The target was a bacterial CoA-binding domain-containing protein.

Target sequence: MEDRIKKEILQKTKTIAIVGLSDRPERPSFRVAKYLQEKGYRIIPVNPRVEEVLGEKSFASLNDIPFSVDLVDVFRRSEEVPALLEEAAQKKIPWVWLQLGVTCPEESEQTARQNGVQIIKDCCIMVEHKRLIG

Starting nanobody, numbered sequentially along the chain: QVQLQESGGGLVQPGGSLRLSCAASGRTDSIISTSWFRQAPGKEREFVAVAFVFTDYTFYADSVQGRFTVSRDDAKNTVYLQMNSLKPEDTAVYYCAIREGMTNSGEYDYWGQGTQVTVSS

This is the structural model for those sequences.
């Protein structure tokens, strides 16, 4: 994914659903979410095991979120990614960001693209935000 | 594919200091965090501190906040735990553990064998 495209998405995004967001401060997902919140994004936790993270109500799934989401940031096991991409397509969420170590089969990526879901992967949204936005 | 070796443990008087090292070898380019844990006899293993590769921020358990400092030497693939103002309740085997990805699993990918820290009263 070219830097110009990543920068444009980060500038246009307002609401980020963070799938697999932990409420434990020692976890990578918490540190990334806190950074994004501090930079002005509304973060929406998606984790059925927690009720609230960083002052935001957690939802059990993307489908449970009752408002628009611009981008999904994914900290979940790679086996769960194909189902998550289907959920994003149904919710008409245009961007899914797979965090470091989160992978997806090529055929699932192709299906998601056909359904209007673009994928960013192999990079950390926090690292790219620092590098491209500052 | 990653091996972790702790070192620097030993016997120290209350109020003393030690520096632990966690040296990583093997395929280290996928490490995203290194954490310190400790386990005293008869107790559950507990979190102590974490350093991340992708940010300068560190996080500490309440019981060690202000006394312990974690740091990284990326050139040596080594993470340090500086332990100051040691107390008898800090007596434990100290382990380092790493995460190789950003999945929100409760599990760590690799663990070291541990190093004993004993704070004598």
């Amino acid at each position: 994914m070219e830097d110009r495209i990543k920068k444009e998405i980060l500038q246009k995004t307002k609401t980020i659903a963070i799938v697999g967001l932990s409420d434990r401060p020692e976890r990578p997902s918490f540190r990334v979410a806190k950074y994004l919140q501090e930079k002005g994004y509304r973060i929406i936790p998606v984790n059925p095991r927690v009720e609230e993270v960083l002052g935001e109500k957690s939802f059990a799934s993307l489908n449970d979120i009752p408002f628009s989401v611009d981008l999904v940031d994914v900290f979940r096991r790679s086996e769960e990614v194909p189902a998550l991409l289907e959920e994003a397509a149904q919710k008409k969420i245009p961007w899914v960001w797979l965090q470091l170590g989160v992978t997806c089969p090529e055929e699932s990526e192709q299906t998601a693209r056909q359904n209007g879901v673009q994928i960013i992967k192999d990079c950390c949204i926090m690292v790219e935000h620092k590098r491209l936005i500052g | 594919q990653v091996q972790l070796q702790e070192s620097g443990g030993g016997l120290v008087q209350p109020g003393g200091s030690l520096r632990l090292s966690c040296a990583a070898s093997g395929r280290t380019d996928s490490i995203i965090s290194t954490s310190w844990f400790r386990q005293a006899p008869g107790k559950e293993r507990e979190f102590v501190a974490v350093a991340f590769v992708f940010t300068d921020y560190t996080f500490y358990a309440d019981s060690v906040q202000g006394r312990f400092t974690v740091s990284r030497d990326d050139a040596k693939n080594t993470v340090y735990l500086q332990m100051n103002s040691l107390k008898p309740e800090d007596t434990a085997v100290y382990y380092c553990a790493i995460r190789e990805g950003m999945t929100n699993s409760g599990e760590y990918d690799y663990w070291g064998q541990g190093t004993q820290v004993t704070v004598s009263s």

None of these binders was made or assayed, and all structures and binding effects were computed rather than measured.

With phenylalanine in place of Tyr57, serine in place of Phe59 and valine in place of Arg99, the binder was predicted to fall far short of the starting design, which served as the reference. In the reference, CDR2 residue Tyr57 lay against target Arg31, Phe59 covered target Pro25 and Glu26, and CDR3 residue Arg99 touched target Pro28 near the like-charged Arg27. The variant could not be placed reliably on the target, so no new contacts were available to explain the loss.

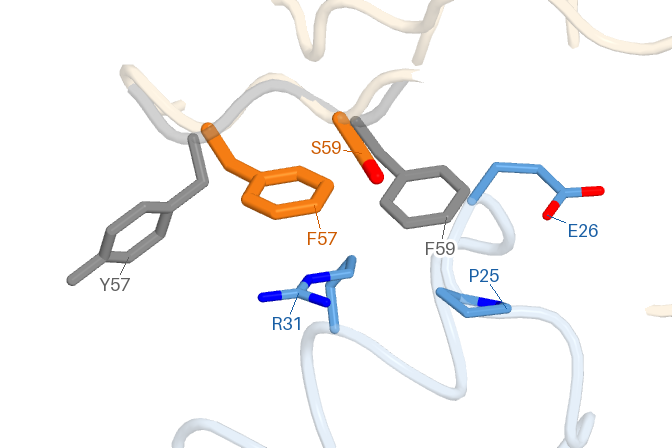
Phenylalanine in place of Tyr57 and serine in place of Phe59, with old side chains gray, new ones orange, and target Pro25, Glu26 and Arg31 blue. Throughout, dashed lines are the polar contacts of just the one model drawn; the text goes by what most predictions agree on, which may be fewer bonds.

Tyrosine in place of Phe54, phenylalanine in place of Tyr57 and aspartate in place of Asn104 together appeared highly detrimental to predicted binding. In CDR2, Phe54 had contacted target Pro28, Arg31, Val32 and Met126, whereas the tyrosine met only target Leu100. Phe57 stayed against target Arg31, and Asp104 in CDR3 turned a hydrogen bond with target Arg27 into a salt bridge. Lost packing around CDR2 may have outweighed the new charge pair.

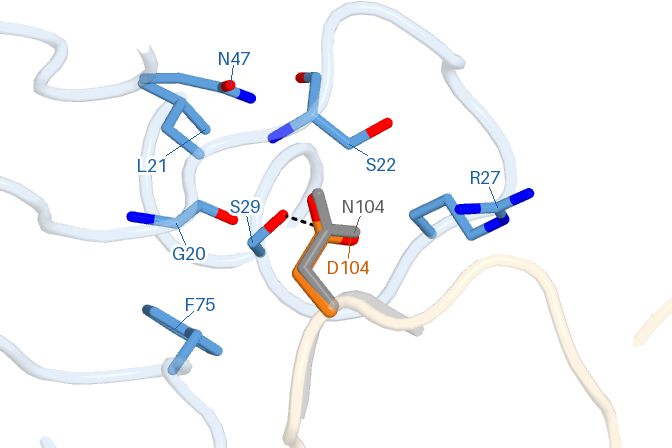
Aspartate in place of Asn104, shown with target Gly20, Ser22, Arg27 and Phe75.

Within the binder, methionine in place of Ile32, tryptophan in place of Phe54 and glutamine in place of Tyr57 decreased the modelled affinity for the target. CDR1 position 32 moved from target Pro28 to Leu100, Trp54 lay against target Pro28 and Val127, and Gln57 hydrogen-bonded to target Arg31. Binder Phe52 also lost contact with target Arg27 and Pro28, suggesting that the new side chains disturbed the fit of CDR2.

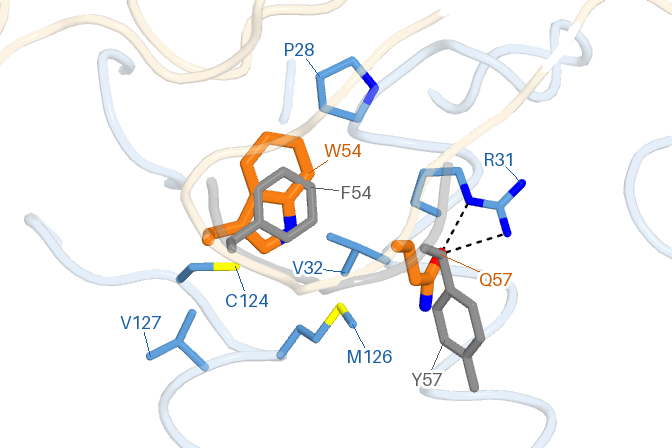
Tryptophan in place of Phe54 and glutamine in place of Tyr57, with target Pro28, Arg31, Met126 and Val127.

With aspartate in place of Tyr57, tyrosine in place of Met102 and arginine in place of Tyr108, the binder was expected to underperform the reference by a wide margin. Met102 in CDR3 had nestled among target Pro28, Phe75, Gln99, Leu100 and Cys124. The binder now shifted, bringing Tyr102 to target Lys12, Thr13, Asp70 and Trp95, while Asp57 paired with target Arg113 and Arg108 with target Asp70. These salt bridges apparently did not make up for leaving the original site.

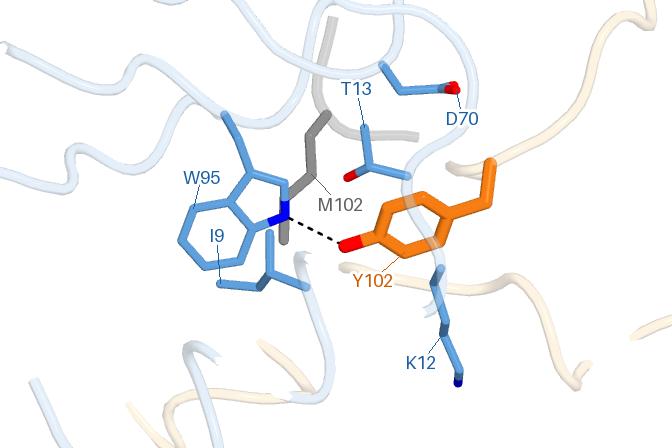
Tyrosine in place of Met102, with the reference binder laid onto the variant's pose beside target Lys12, Thr13, Asp70 and Trp95.

Leucine in place of both Arg99 and Gly101, along with tryptophan in place of Met102, appeared very harmful to computed binding. No dependable binding arrangement emerged. Binder Gly101 had only grazed the target, but Met102 had supplied both side-chain packing and a backbone hydrogen bond to target Leu100. Added bulk at these adjacent CDR3 positions may have prevented the loop from seating.

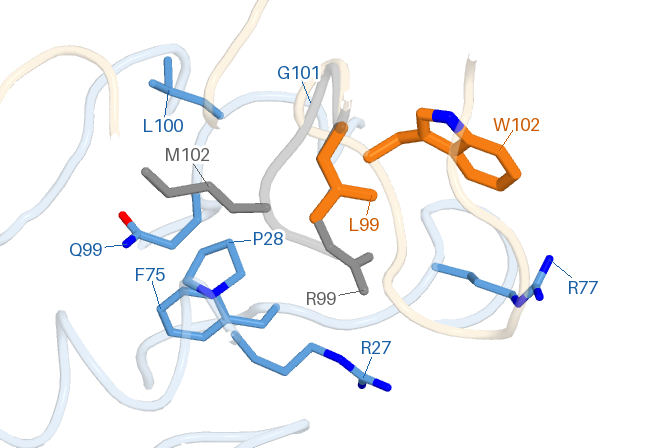
Tryptophan in place of Met102 and leucine in place of Arg99, laid onto the reference pose with target Arg27, Pro28, Phe75 and Leu100.

In the binder's CDR2, tyrosine in place of Phe52 sharply decreased the predicted affinity. The phenyl ring had rested against target Glu26, Arg27, Pro28 and Arg31, and the variant had no trustworthy pose. Since the only addition was a hydroxyl, the site probably had little room for it or imposed a cost for burying a polar group.

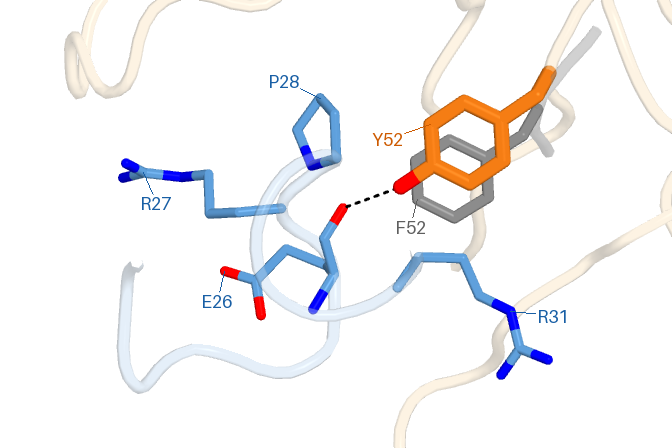
Tyrosine in place of Phe52, with target Glu26, Arg27, Pro28 and Arg31.

With alanine in place of Thr103, aspartate in place of Asn104 and threonine in place of Ser105, the binder was predicted to outbind the reference. Asp104 kept the backbone hydrogen bond to target Phe75 and exchanged contacts at target Gly20 and Ser22 for a salt bridge with Arg27 and hydrogen bonds to Ser29. Ala103 only brushed target Arg76, where threonine had packed, and position 105 traded a backbone hydrogen bond to target Arg27 for contact with Arg77. A carboxylate plausibly suited this basic region, although it had also appeared in an earlier, much poorer variant and was not isolated here. This variant became the reference.

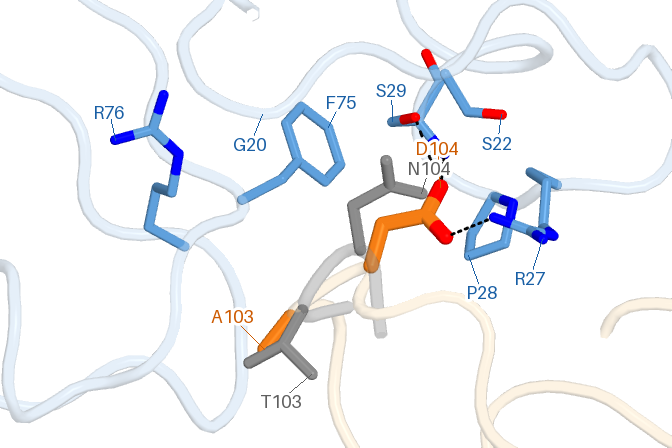
Aspartate in place of Asn104 and alanine in place of Thr103, with target Arg27, Ser29, Phe75 and Arg76.

Serine in place of the binder's Gly101 appeared beneficial to modelled binding. The glycine had scarcely reached target Leu100, whereas serine lay against the target's own Gly101 and hydrogen-bonded to its backbone. Binder Ile32 gained contact with target Leu100, and Met102 regained target Cys124, though Met102 and Asp104 both left target Pro28. The small hydroxyl side chain likely helped fasten CDR3 to the target loop, and it was carried into the new reference.

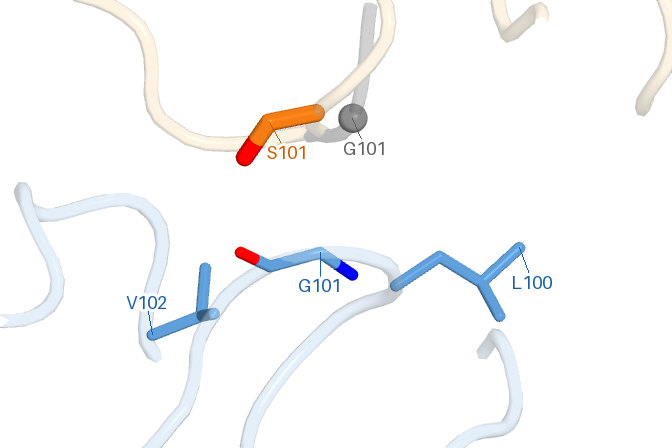
Serine in place of binder Gly101, with target Leu100, Gly101 and Val102.

Within the binder, serine in place of Asp104 greatly decreased the computed affinity. Serine kept the backbone pairing with target Phe75 and reached the backbone of target Gly20, but the salt bridge to Arg27 and the hydrogen bonds to Ser29 disappeared. Binder Glu107 also lost its salt bridge with target Arg77. This single substitution suggested that a small neutral hydroxyl could not do the carboxylate's job.

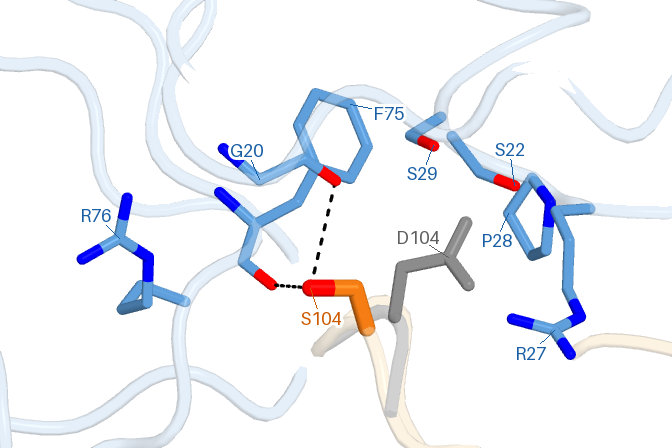
Serine in place of Asp104, with target Gly20, Arg27, Ser29 and Phe75.

With arginine in place of Val50, tyrosine in place of Phe52 and lysine in place of Tyr57, the binder was predicted to trail far behind the reference. Val50 had sat against target Glu26, which the arginine hardly engaged despite its opposite charge. Tyr52 hydrogen-bonded to the backbone of that glutamate, and Lys57 stayed beside target Arg31 without the tyrosine's hydrogen bond. Tyr52 had already been damaging alone, and extra positive charge near the target's arginines may have added to the cost.

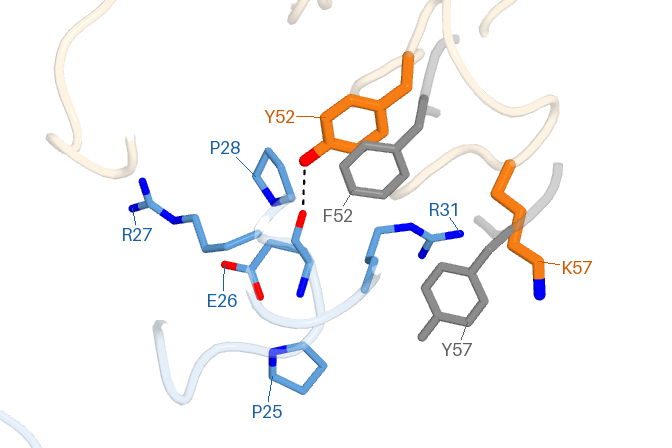
Tyrosine in place of Phe52 and lysine in place of Tyr57, with target Glu26, Arg27, Pro28 and Arg31.

Leucine in place of both Phe54 and Phe59 appeared strongly detrimental to predicted binding. Leu59 preserved the contacts with target Pro25 and Glu26, but Leu54 left target Pro28, Arg31, Val32 and Met126 for Leu100. Binder Val50, Phe52 and Thr55 lost their respective contacts with target Glu26, Arg27 and Met126. The smaller side chains seemed to loosen much of CDR2.

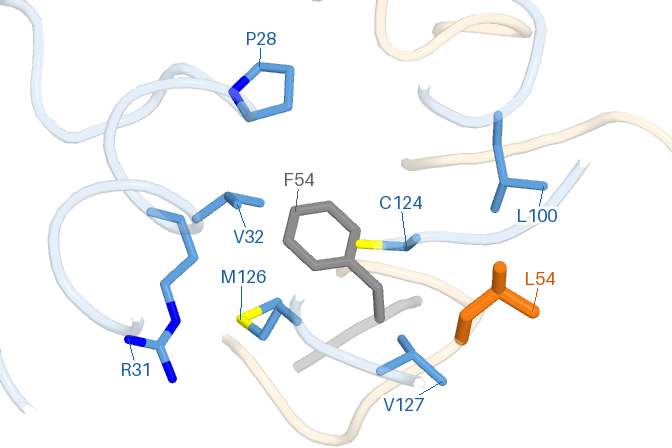
Leucine in place of Phe54, with target Pro28, Arg31, Val32, Leu100 and Met126.

Within the binder, tyrosine in place of Phe52 and leucine in place of Ser101 steeply lowered the expected affinity. The variant's position on the target was too uncertain to read contacts from. A leucine side chain could not reproduce serine's hydrogen bond to target Gly101, but tyrosine alone had earlier caused a similar loss, so the leucine's share remained unknown.

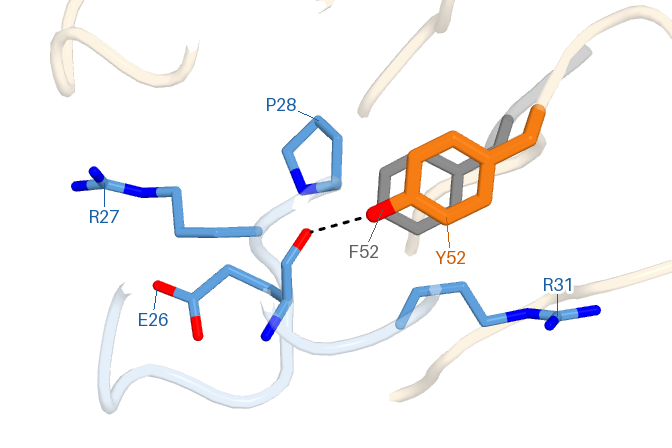
Tyrosine in place of Phe52, beside target Glu26, Arg27, Pro28 and Arg31.

With threonine in place of Ser101, the binder appeared to match the reference in predicted binding. Threonine made the same contact and hydrogen bond with target Gly101, consistent with the hydroxyl being the useful feature. Elsewhere, binder Asp104 gained contact with target Pro28, while Glu107 lost its salt bridge to target Arg77. Serine was retained.

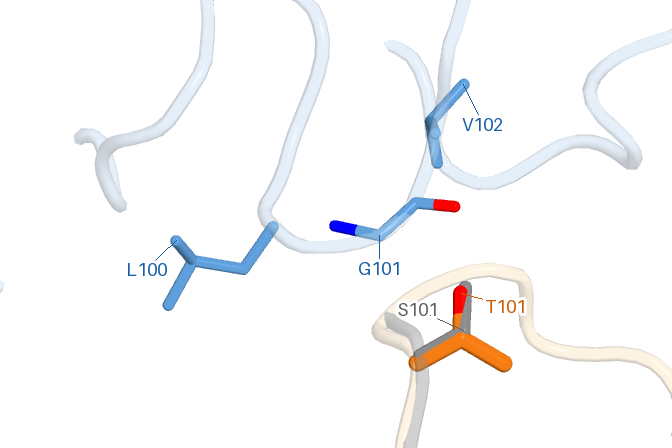
Threonine in place of Ser101, with target Leu100, Gly101 and Val102.

Glutamine in place of both Phe54 and Tyr57 appeared largely inconsequential for modelled binding. Gln54 moved from the phenylalanine's patch to target Leu100, and Gln57 left target Arg31 for Met126. Binder Val50 and Phe52 lost contact with target Glu26 and Arg27, respectively. Similar changes had accompanied a large loss in the Leu54 variant, so the contacts did not explain this tolerance. The reference was unchanged.

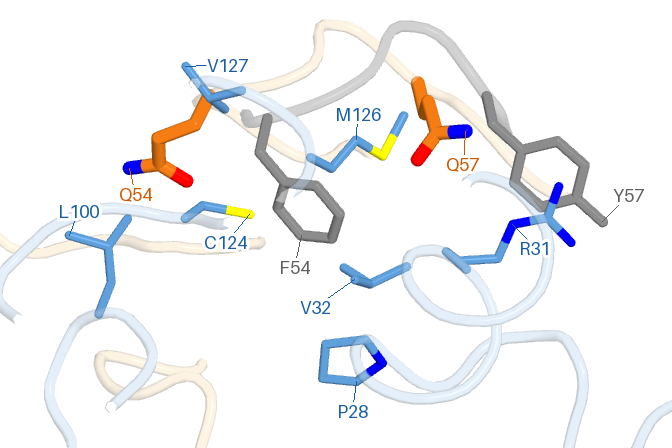
Glutamine in place of Phe54 and Tyr57, with target Pro28, Arg31, Leu100 and Met126.

Within the binder, threonine in place of Ser33 and glutamate in place of Arg99 increased the predicted affinity. Arg99 had held a positive charge close to target Arg27, and glutamate formed a salt bridge with it instead. In CDR1, Thr33 settled against target Pro28, whereas serine had made no lasting contact. Binder Phe54 shifted toward target Leu100 and Cys124, and Thr55 gained a hydrogen bond to target Lys130. Turning repulsion into attraction was a likely contributor, though neither substitution was examined alone. Both entered the reference.

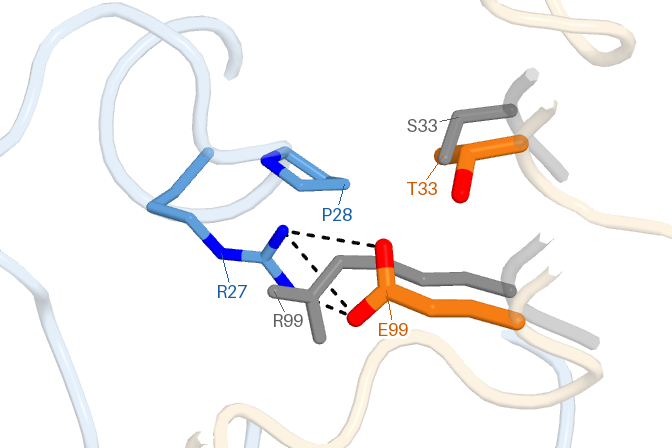
Glutamate in place of Arg99 and threonine in place of Ser33, with target Arg27 and Pro28.

With leucine in place of Glu100 and threonine in place of Ser101, the binder was expected to bind about as well as the reference. Position 100 only skimmed target Gly101 with either side chain, and threonine again preserved the hydrogen bond to that residue's backbone. The leucine apparently found little surface to bury, and neither substitution was kept.

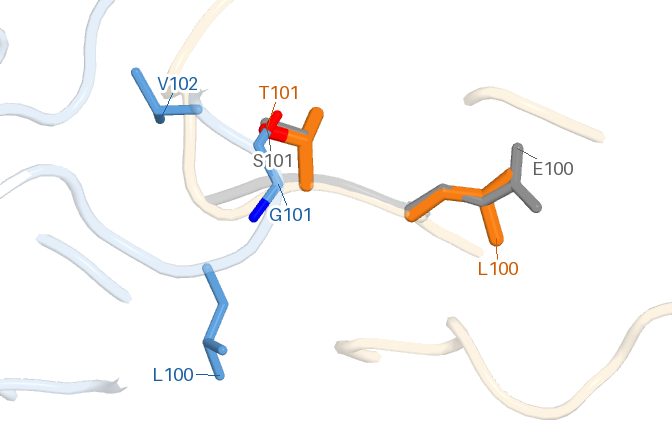
Threonine in place of Ser101 and leucine in place of Glu100, with target Leu100, Gly101 and Val102.

Isoleucine in place of Phe54 and methionine in place of Phe59 appeared detrimental to computed binding. Met59 still covered target Pro25 and Glu26. Ile54 kept target Leu100 and Cys124 and added Val127, but gave up Pro28 and Met126. Binder Thr55 came away from target Met126 and Lys130, and Thr33 from target Pro28. The branched side chain may have spanned this surface less well than the ring, though Met59 could also have contributed. The reference stood.

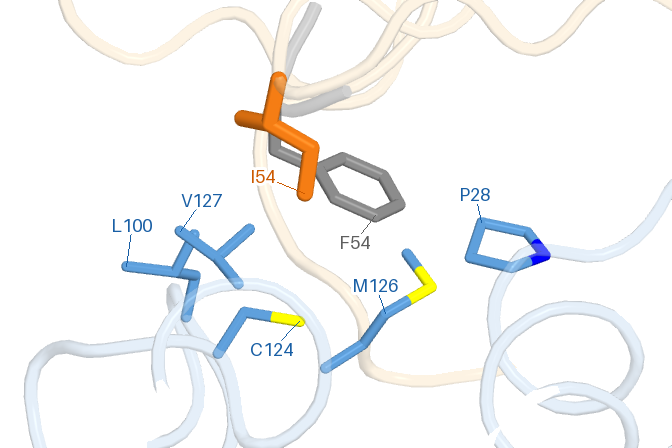
Isoleucine in place of Phe54, with target Pro28, Leu100, Cys124, Met126 and Val127.

The best design overall carried threonine in place of Ser33, glutamate in place of Arg99, serine in place of Gly101, alanine in place of Thr103, aspartate in place of Asn104 and threonine in place of Ser105. It was predicted to bind far better than the starting nanobody, and its interface was modelled with confidence.

Final sequence: QVQLQESGGGLVQPGGSLRLSCAASGRTDSIITTSWFRQAPGKEREFVAVAFVFTDYTFYADSVQGRFTVSRDDAKNTVYLQMNSLKPEDTAVYYCAIEESMADTGEYDYWGQGTQVTVSS

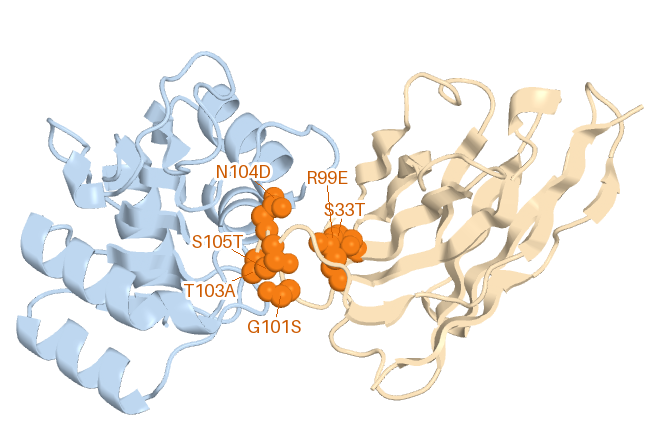
The whole final complex, with the target pale blue, the binder pale orange and the side chains that differ from the start as orange spheres.

The predictions favored a binder whose CDR3 met target Arg27 with acidic side chains at positions 99 and 104, the evidence being most direct for Asp104. They also favored a small hydroxyl residue, serine or threonine, at binder position 101 to bond with the backbone of target Gly101. Every improved design kept Met102 against target Phe75, Gln99 and Leu100. Thr33, Ala103 and Thr105 lay against target Pro28, Arg76 and Arg77, respectively, although their separate contributions were unresolved.

In CDR2, the predictions favored phenylalanine at position 52, against target Pro28 and Arg31. The best design also kept Phe54 across the hydrophobic patch of target Pro28, Leu100, Cys124 and Met126, Tyr57 beside target Arg31, and Phe59 over target Pro25 and Glu26, though paired glutamines at 54 and 57 were tolerated. The clearest substitutions to avoid were tyrosine at 52 and serine at 104. On the weaker evidence of combined substitutions, the predictions also disfavored bulkier residues at 101 and 102, added positive charge in CDR2, other aromatic or aliphatic side chains at 54, and loss of the ring at 59.